# Shaping a minibinder for a DUF523 protein

Our target was a DUF523 domain-containing protein from Eubacteriales, and the sequence we worked with may be just one domain of it.

Target sequence: MRPVWLVSACLLGERCRYDGGHCYDPAVEELKKRADVVPVCPETLGGLEAPRAPSEIVGGTGADVWNGTAKVLDAEGRDRTQAFLTGAKKAMEICKRCGAHSALVKSNSPSCGYGTIYDGSFGDTKRGGNGVFTQLLLDRGVRVVCDGDAAVRR

We set a 91-residue minibinder against it.

Starting binder: QEEEEETEEERKLRLFYRYLQYLLYLQSKDEDFDEEEEEELERLFENMKINALKYKQGKISFDEFKEATSGLSKYSNFQKMIYSYARFLFQ

The site centred on a target strand running from D36 to V40. Around it lay a patch formed by L12, V28 and K32, a loop bearing E14, the neighbours T44 and L45, and a helix displaying K90, E93, I94 and R97. The binder approached with its first and fourth helices.

Every structure and binding outcome here was computed rather than measured. Each round made one replacement in the current lead, the best design up to that point, and compared the two.

## 1. S84->G

Introduced into the binder, S84->G improved the predicted affinity. In the fourth helix, the serine had rested against the target's E14, whereas glycine only grazed it. Removing the side chain may have relieved crowding beside that loop, although no new contact explained the gain. This variant became the current lead.

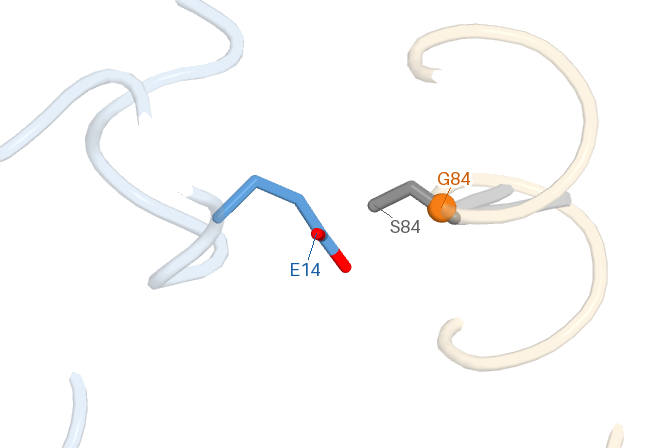
S84->G beside the target's E14, with the old side chain in gray, the new one in orange and target residues in blue. Dashes in these pictures mark polar contacts in a single prediction; the discussion ignores those that don't recur across predictions.

## 2. L15->I

The L15->I variant showed poorer predicted binding. Both side chains reached from the first helix to the target's D36. Elsewhere, the binder's R11 gained contact with D36, while its K80 lost a hydrogen bond to the backbone of the target's A50. Isoleucine branches close to the backbone and suits helices less well than leucine, which may have mattered, but the contacts gave no clear answer. We kept leucine.

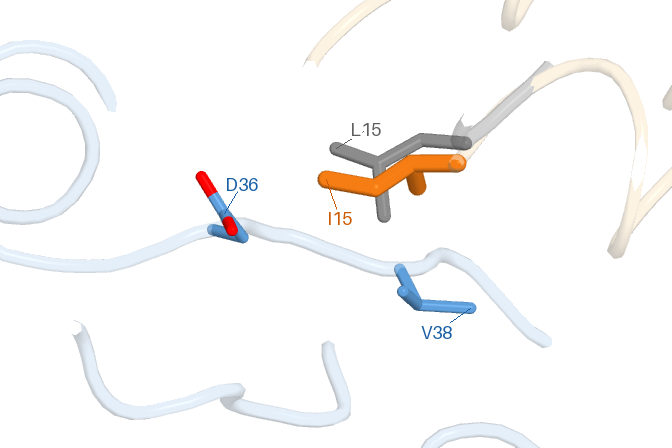
L15->I with the target's D36 and V38.

## 3. F88->Q

For F88->Q, the computed change in binding was a decrease. The phenylalanine, late in the fourth helix, had nestled among the target's L12, V28, K32 and V37, with its backbone hydrogen-bonded to K32. Glutamine reached only L12 and K32, and the binder's Y85 also lost its side-chain contact with the target's V37. A polar amide was probably a poor filler for this greasy patch, and phenylalanine stayed.

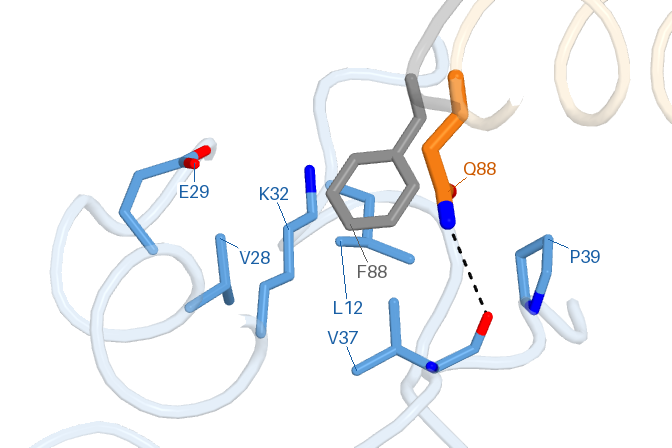
F88->Q among the target's L12, V28, E29, K32, V37 and P39.

## 4. E2->L

E2->L had essentially no effect on predicted binding. This position lay in the loop at the binder's very beginning, and neither glutamate nor leucine engaged the target in a lasting way. The current lead was unchanged.

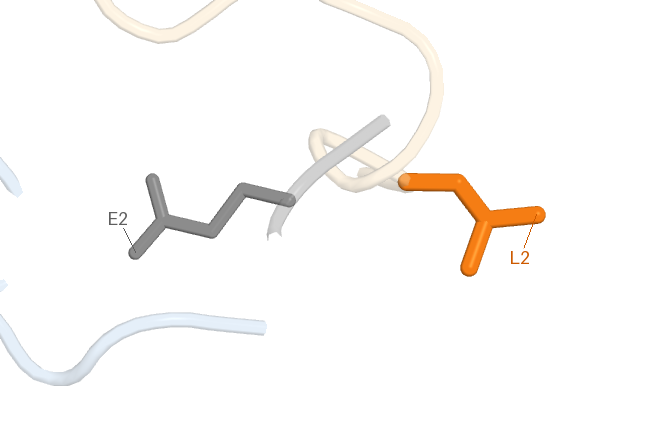
E2->L, with the old binder overlaid on the new pose and no target residue near enough to draw.

## 5. F78->E

When F78->E was introduced, the modelled complex was weaker. The ring, in the fourth helix, had lain against the target's T44 and L45, and glutamate found no stable partner. Putting a charge beside a leucine was plausibly costly, since a carboxylate prefers to stay surrounded by water. We did not carry it forward.

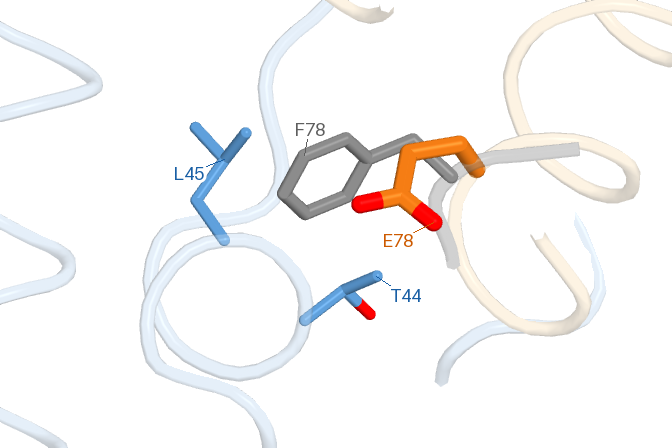
F78->E next to the target's T44 and L45.

## 6. Y19->L

With Y19->L, the binder's expected engagement with the target was severely impaired. From the first helix, the tyrosine had covered the target's V38 and P39 and hydrogen-bonded to the backbone of P39. Leucine, shorter and without a hydroxyl, did neither. The binder's F78 and K80 also lost contacts, and a new salt bridge from its E8 to the target's R2 did not compensate. The tyrosine looked like an anchor, and it stayed.

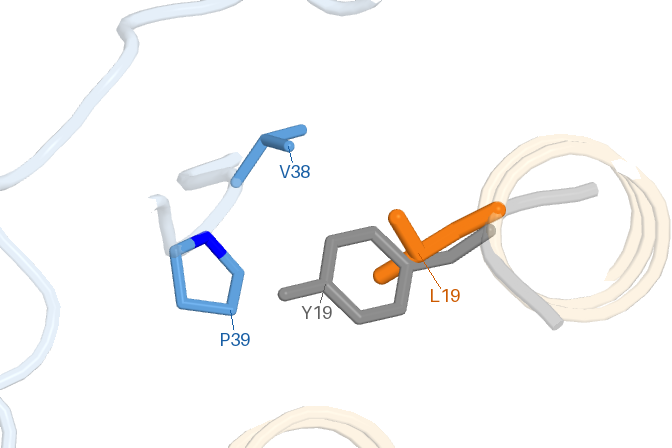
Y19->L facing the target's V38 and P39.

## 7. E2->Q

Introduced into the binder, E2->Q left the predicted affinity about where it was. Like glutamate, glutamine stayed clear of the target. A hydrogen bond appeared between the binder's Y22 and the target's E93, without evident benefit. Acidic, greasy and neutral polar residues had now all fared alike in this loop, so the current lead stood.

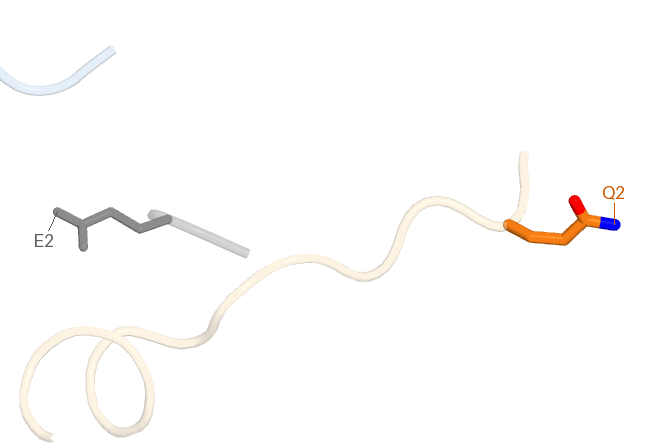
E2->Q, with the old binder superimposed on the new pose and the target too distant to appear.

## 8. F88->Y

The F88->Y variant showed roughly unchanged predicted binding. Tyrosine preserved the contacts with the target's L12, V28, K32 and V37, though not the backbone hydrogen bond. Elsewhere, the binder's first helix gained contacts around the target's E93 and R97, while its F78 slipped off the target's T44 and L45. Set beside the glutamine result, this suggested that the patch valued an aromatic ring and could tolerate a hydroxyl on it. We retained phenylalanine.

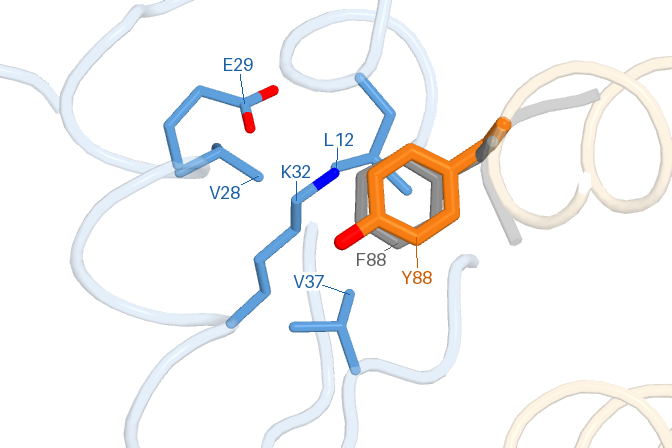
F88->Y among the target's L12, V28, E29, K32 and V37.

## 9. Y85->I

For Y85->I, the computed change in binding was a steep decrease. This fourth-helix tyrosine had stretched along the target's V37, V38 and P39, hydrogen-bonding to the backbone of V37. With isoleucine, the binder could not be placed reliably, so there were no new contacts to interpret. Presumably a short aliphatic side chain could replace neither the ring nor its hydroxyl. Tyrosine remained.

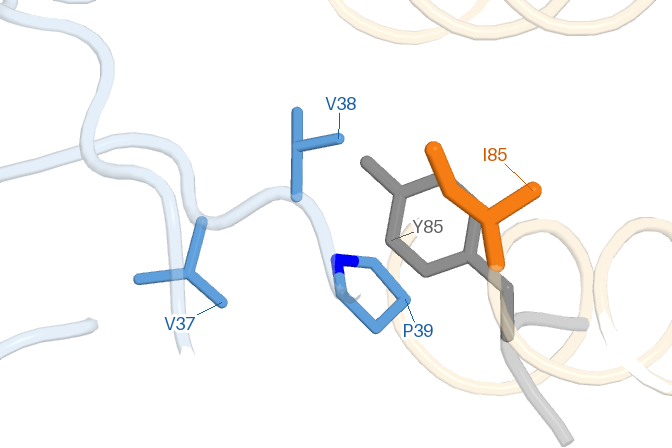
Y85->I along the target's V37, V38 and P39.

## 10. R87->K

R87->K made no appreciable difference to predicted binding. Although this position belonged to the fourth helix, neither side chain held on to the target, and the positive charge was conserved. The binder's R11 picked up contact with the target's D36, but the current lead did not change.

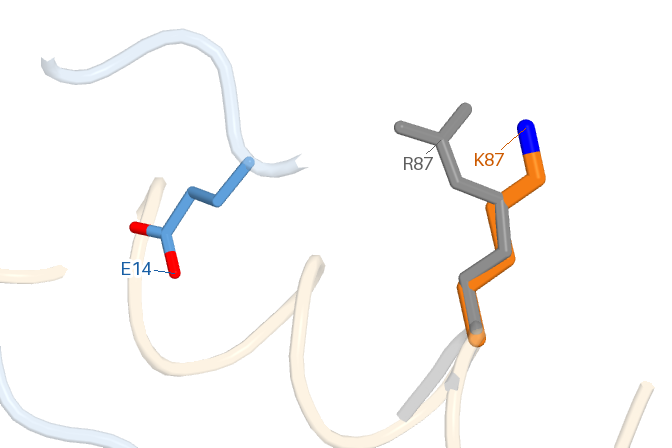
R87->K in the vicinity of the target's E14.

## 11. Y85->W

When Y85->W was introduced, the modelled complex was far weaker. Again no trustworthy arrangement emerged to replace the tyrosine's fit along the target's V37 to P39. Tryptophan is aromatic, but it is bulkier and carries its hydrogen-bond donor in a different place. Taken with isoleucine, this suggested that the strand needed tyrosine's particular shape, its hydroxyl, or both. We kept it.

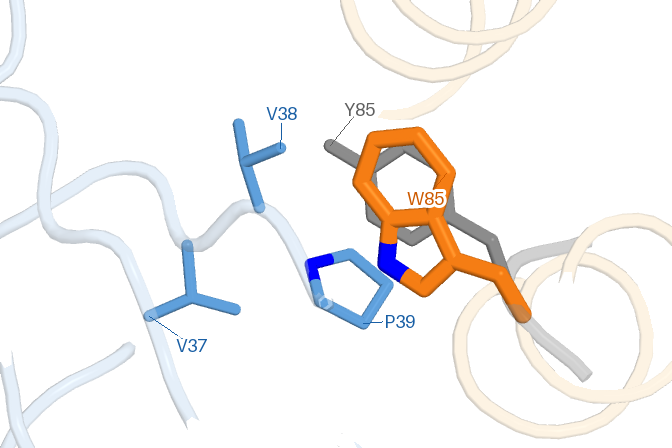
Y85->W along the target's V37, V38 and P39.

## 12. Y22->L

With Y22->L, the binder's expected engagement with the target was enhanced. The tyrosine, in the first helix, had touched the target's E93, I94 and R97, while leucine touched only R97. But its neighbours gained: the binder's Y25 now leaned on and hydrogen-bonded to the target's R97, and the binder's L26 reached the target's E93. The smaller side chain may have let the two helices settle together more comfortably. This became the current lead.

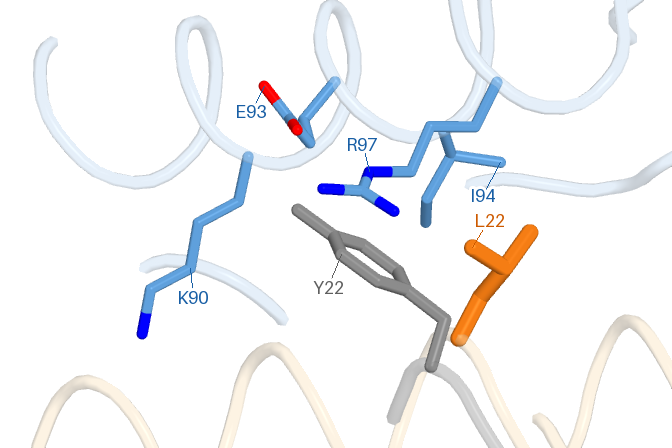
Y22->L opposite the target's K90, E93, I94 and R97.

## 13. L26->A

Introduced into the binder, L26->A broadly conserved the predicted affinity. Leucine, a turn further along the first helix, had met the target's K90, E93 and I94, and alanine still met K90 and I94. The binder's L22 spread onto the target's I94 and C98, while its Y25 switched hydrogen-bond partners from the target's R97 to E93. Such adjustments may have offset the lost bulk, along with some losses in the fourth helix. Leucine stayed.

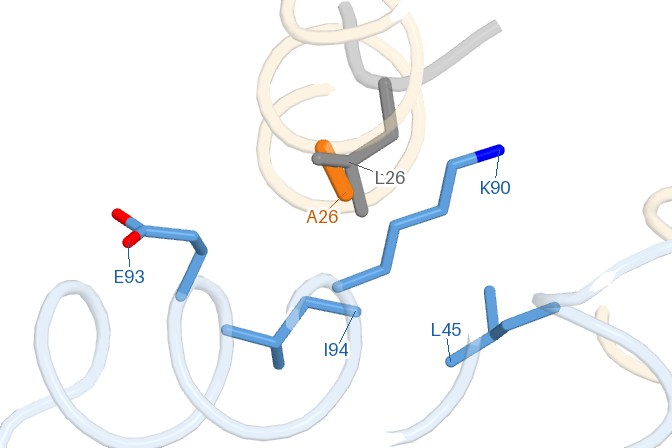
L26->A with the target's L45, K90, E93 and I94.

## 14. L26->D

The L26->D variant showed poorer predicted binding. Aspartate formed a salt bridge with the target's R97, but gave up leucine's contacts with K90, E93 and I94. The binder also lost the hydrogen bond from its Y25 to the target's R97, and the salt bridge from its D30 to the target's K90. Since alanine had been tolerated, charge or aspartate's poor fit in helices seemed a likelier cause than size. We set it aside.

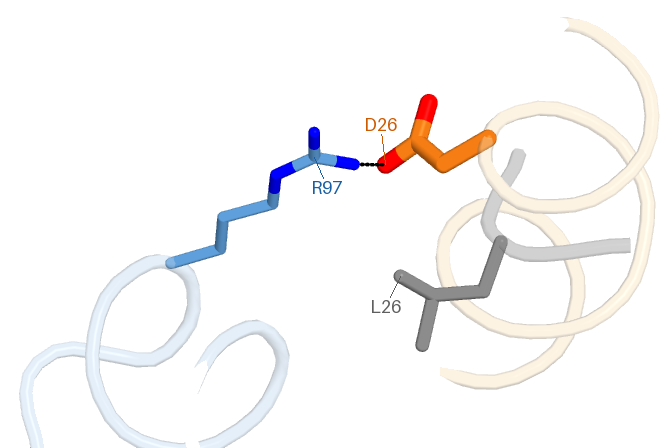
L26->D near the target's R97, with the old binder overlaid on the new pose.

## 15. F78->L

For F78->L, the computed change in binding was negligible. Leucine did not maintain the ring's contacts with the target's T44 and L45, though the binder's N77 gained a hydrogen bond to the T44 backbone. Glutamate had lost those same contacts and fared worse, so its penalty probably came from its charge more than from the missing ring. The current lead kept phenylalanine.

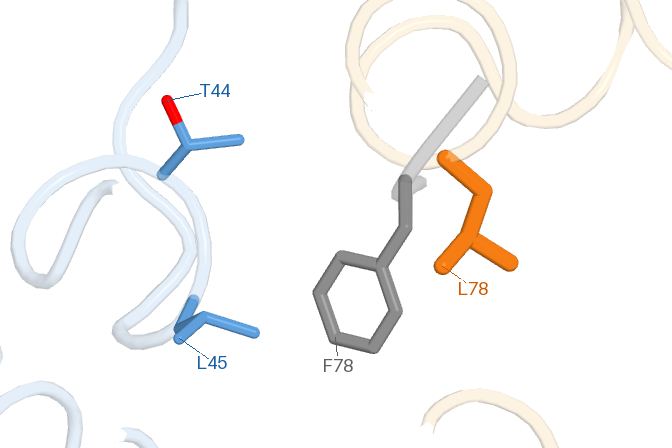
F78->L next to the target's T44 and L45.

## 16. K80->G

K80->G improved predicted binding. The lysine, in the fourth helix, had hydrogen-bonded to the backbone of the target's A50, whereas glycine merely brushed the target's E14. New hydrogen bonds appeared elsewhere: from the backbone of the binder's G84 to the target's E14, from the binder's N77 to the target's T44 backbone, and from the binder's Y25 to the target's E93. The binder's M81 lost touch with the target's T44. Shedding a long side chain may have let the helix seat better, and we carried this replacement forward.

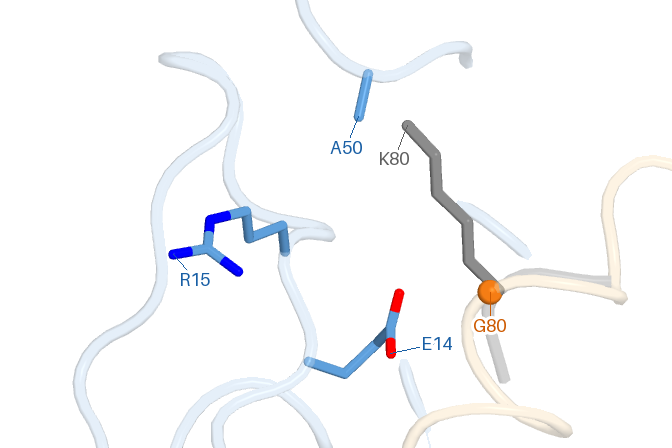
K80->G with the target's E14, R15 and A50.

## What this target wanted

The best design overall combined S84->G + Y22->L + K80->G. Its predicted binding was far better than that of the starting binder, and its interface was modelled with confidence.

Final binder: QEEEEETEEERKLRLFYRYLQLLLYLQSKDEDFDEEEEEELERLFENMKINALKYKQGKISFDEFKEATSGLSKYSNFQGMIYGYARFLFQ

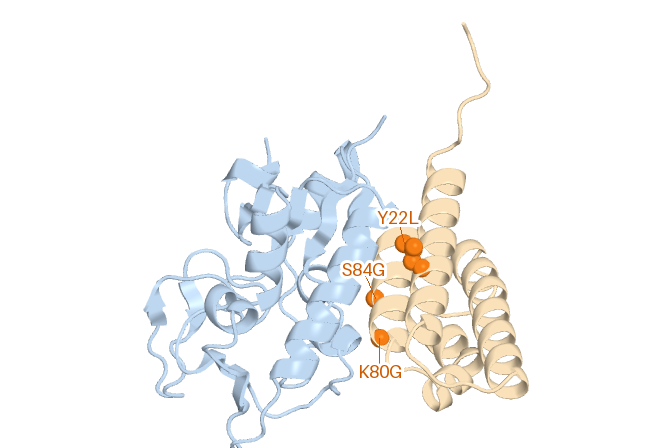
The final complex, with the target in pale blue, the binder in pale orange and the side chains that differ from the start as orange spheres.

The predictions favored, above all, tyrosines at binder positions 19 and 85, each lying against the target's central strand and hydrogen-bonding to its backbone. They also favored an aromatic ring at binder position 88, either phenylalanine or tyrosine, for the patch around the target's L12 and V28.

Around those anchors, smaller often did better. The predictions preferred glycine at binder positions 80 and 84, facing the target's E14 loop, and leucine over tyrosine at 22, facing its R97. Nonpolar residues suited binder positions 26 and 78 with some freedom in size, leucine beat isoleucine at 15, and positions 2 and 87 were indifferent to what was tried. The binder's M81 contacts and the salt bridges from its R11, K29 and D30 also featured in the final interface, but those positions were never varied.

What the predictions advised against was replacing either anchoring tyrosine, putting glutamine in place of the ring at binder position 88, or placing an acid at 26 or 78, even when it offered a new salt bridge.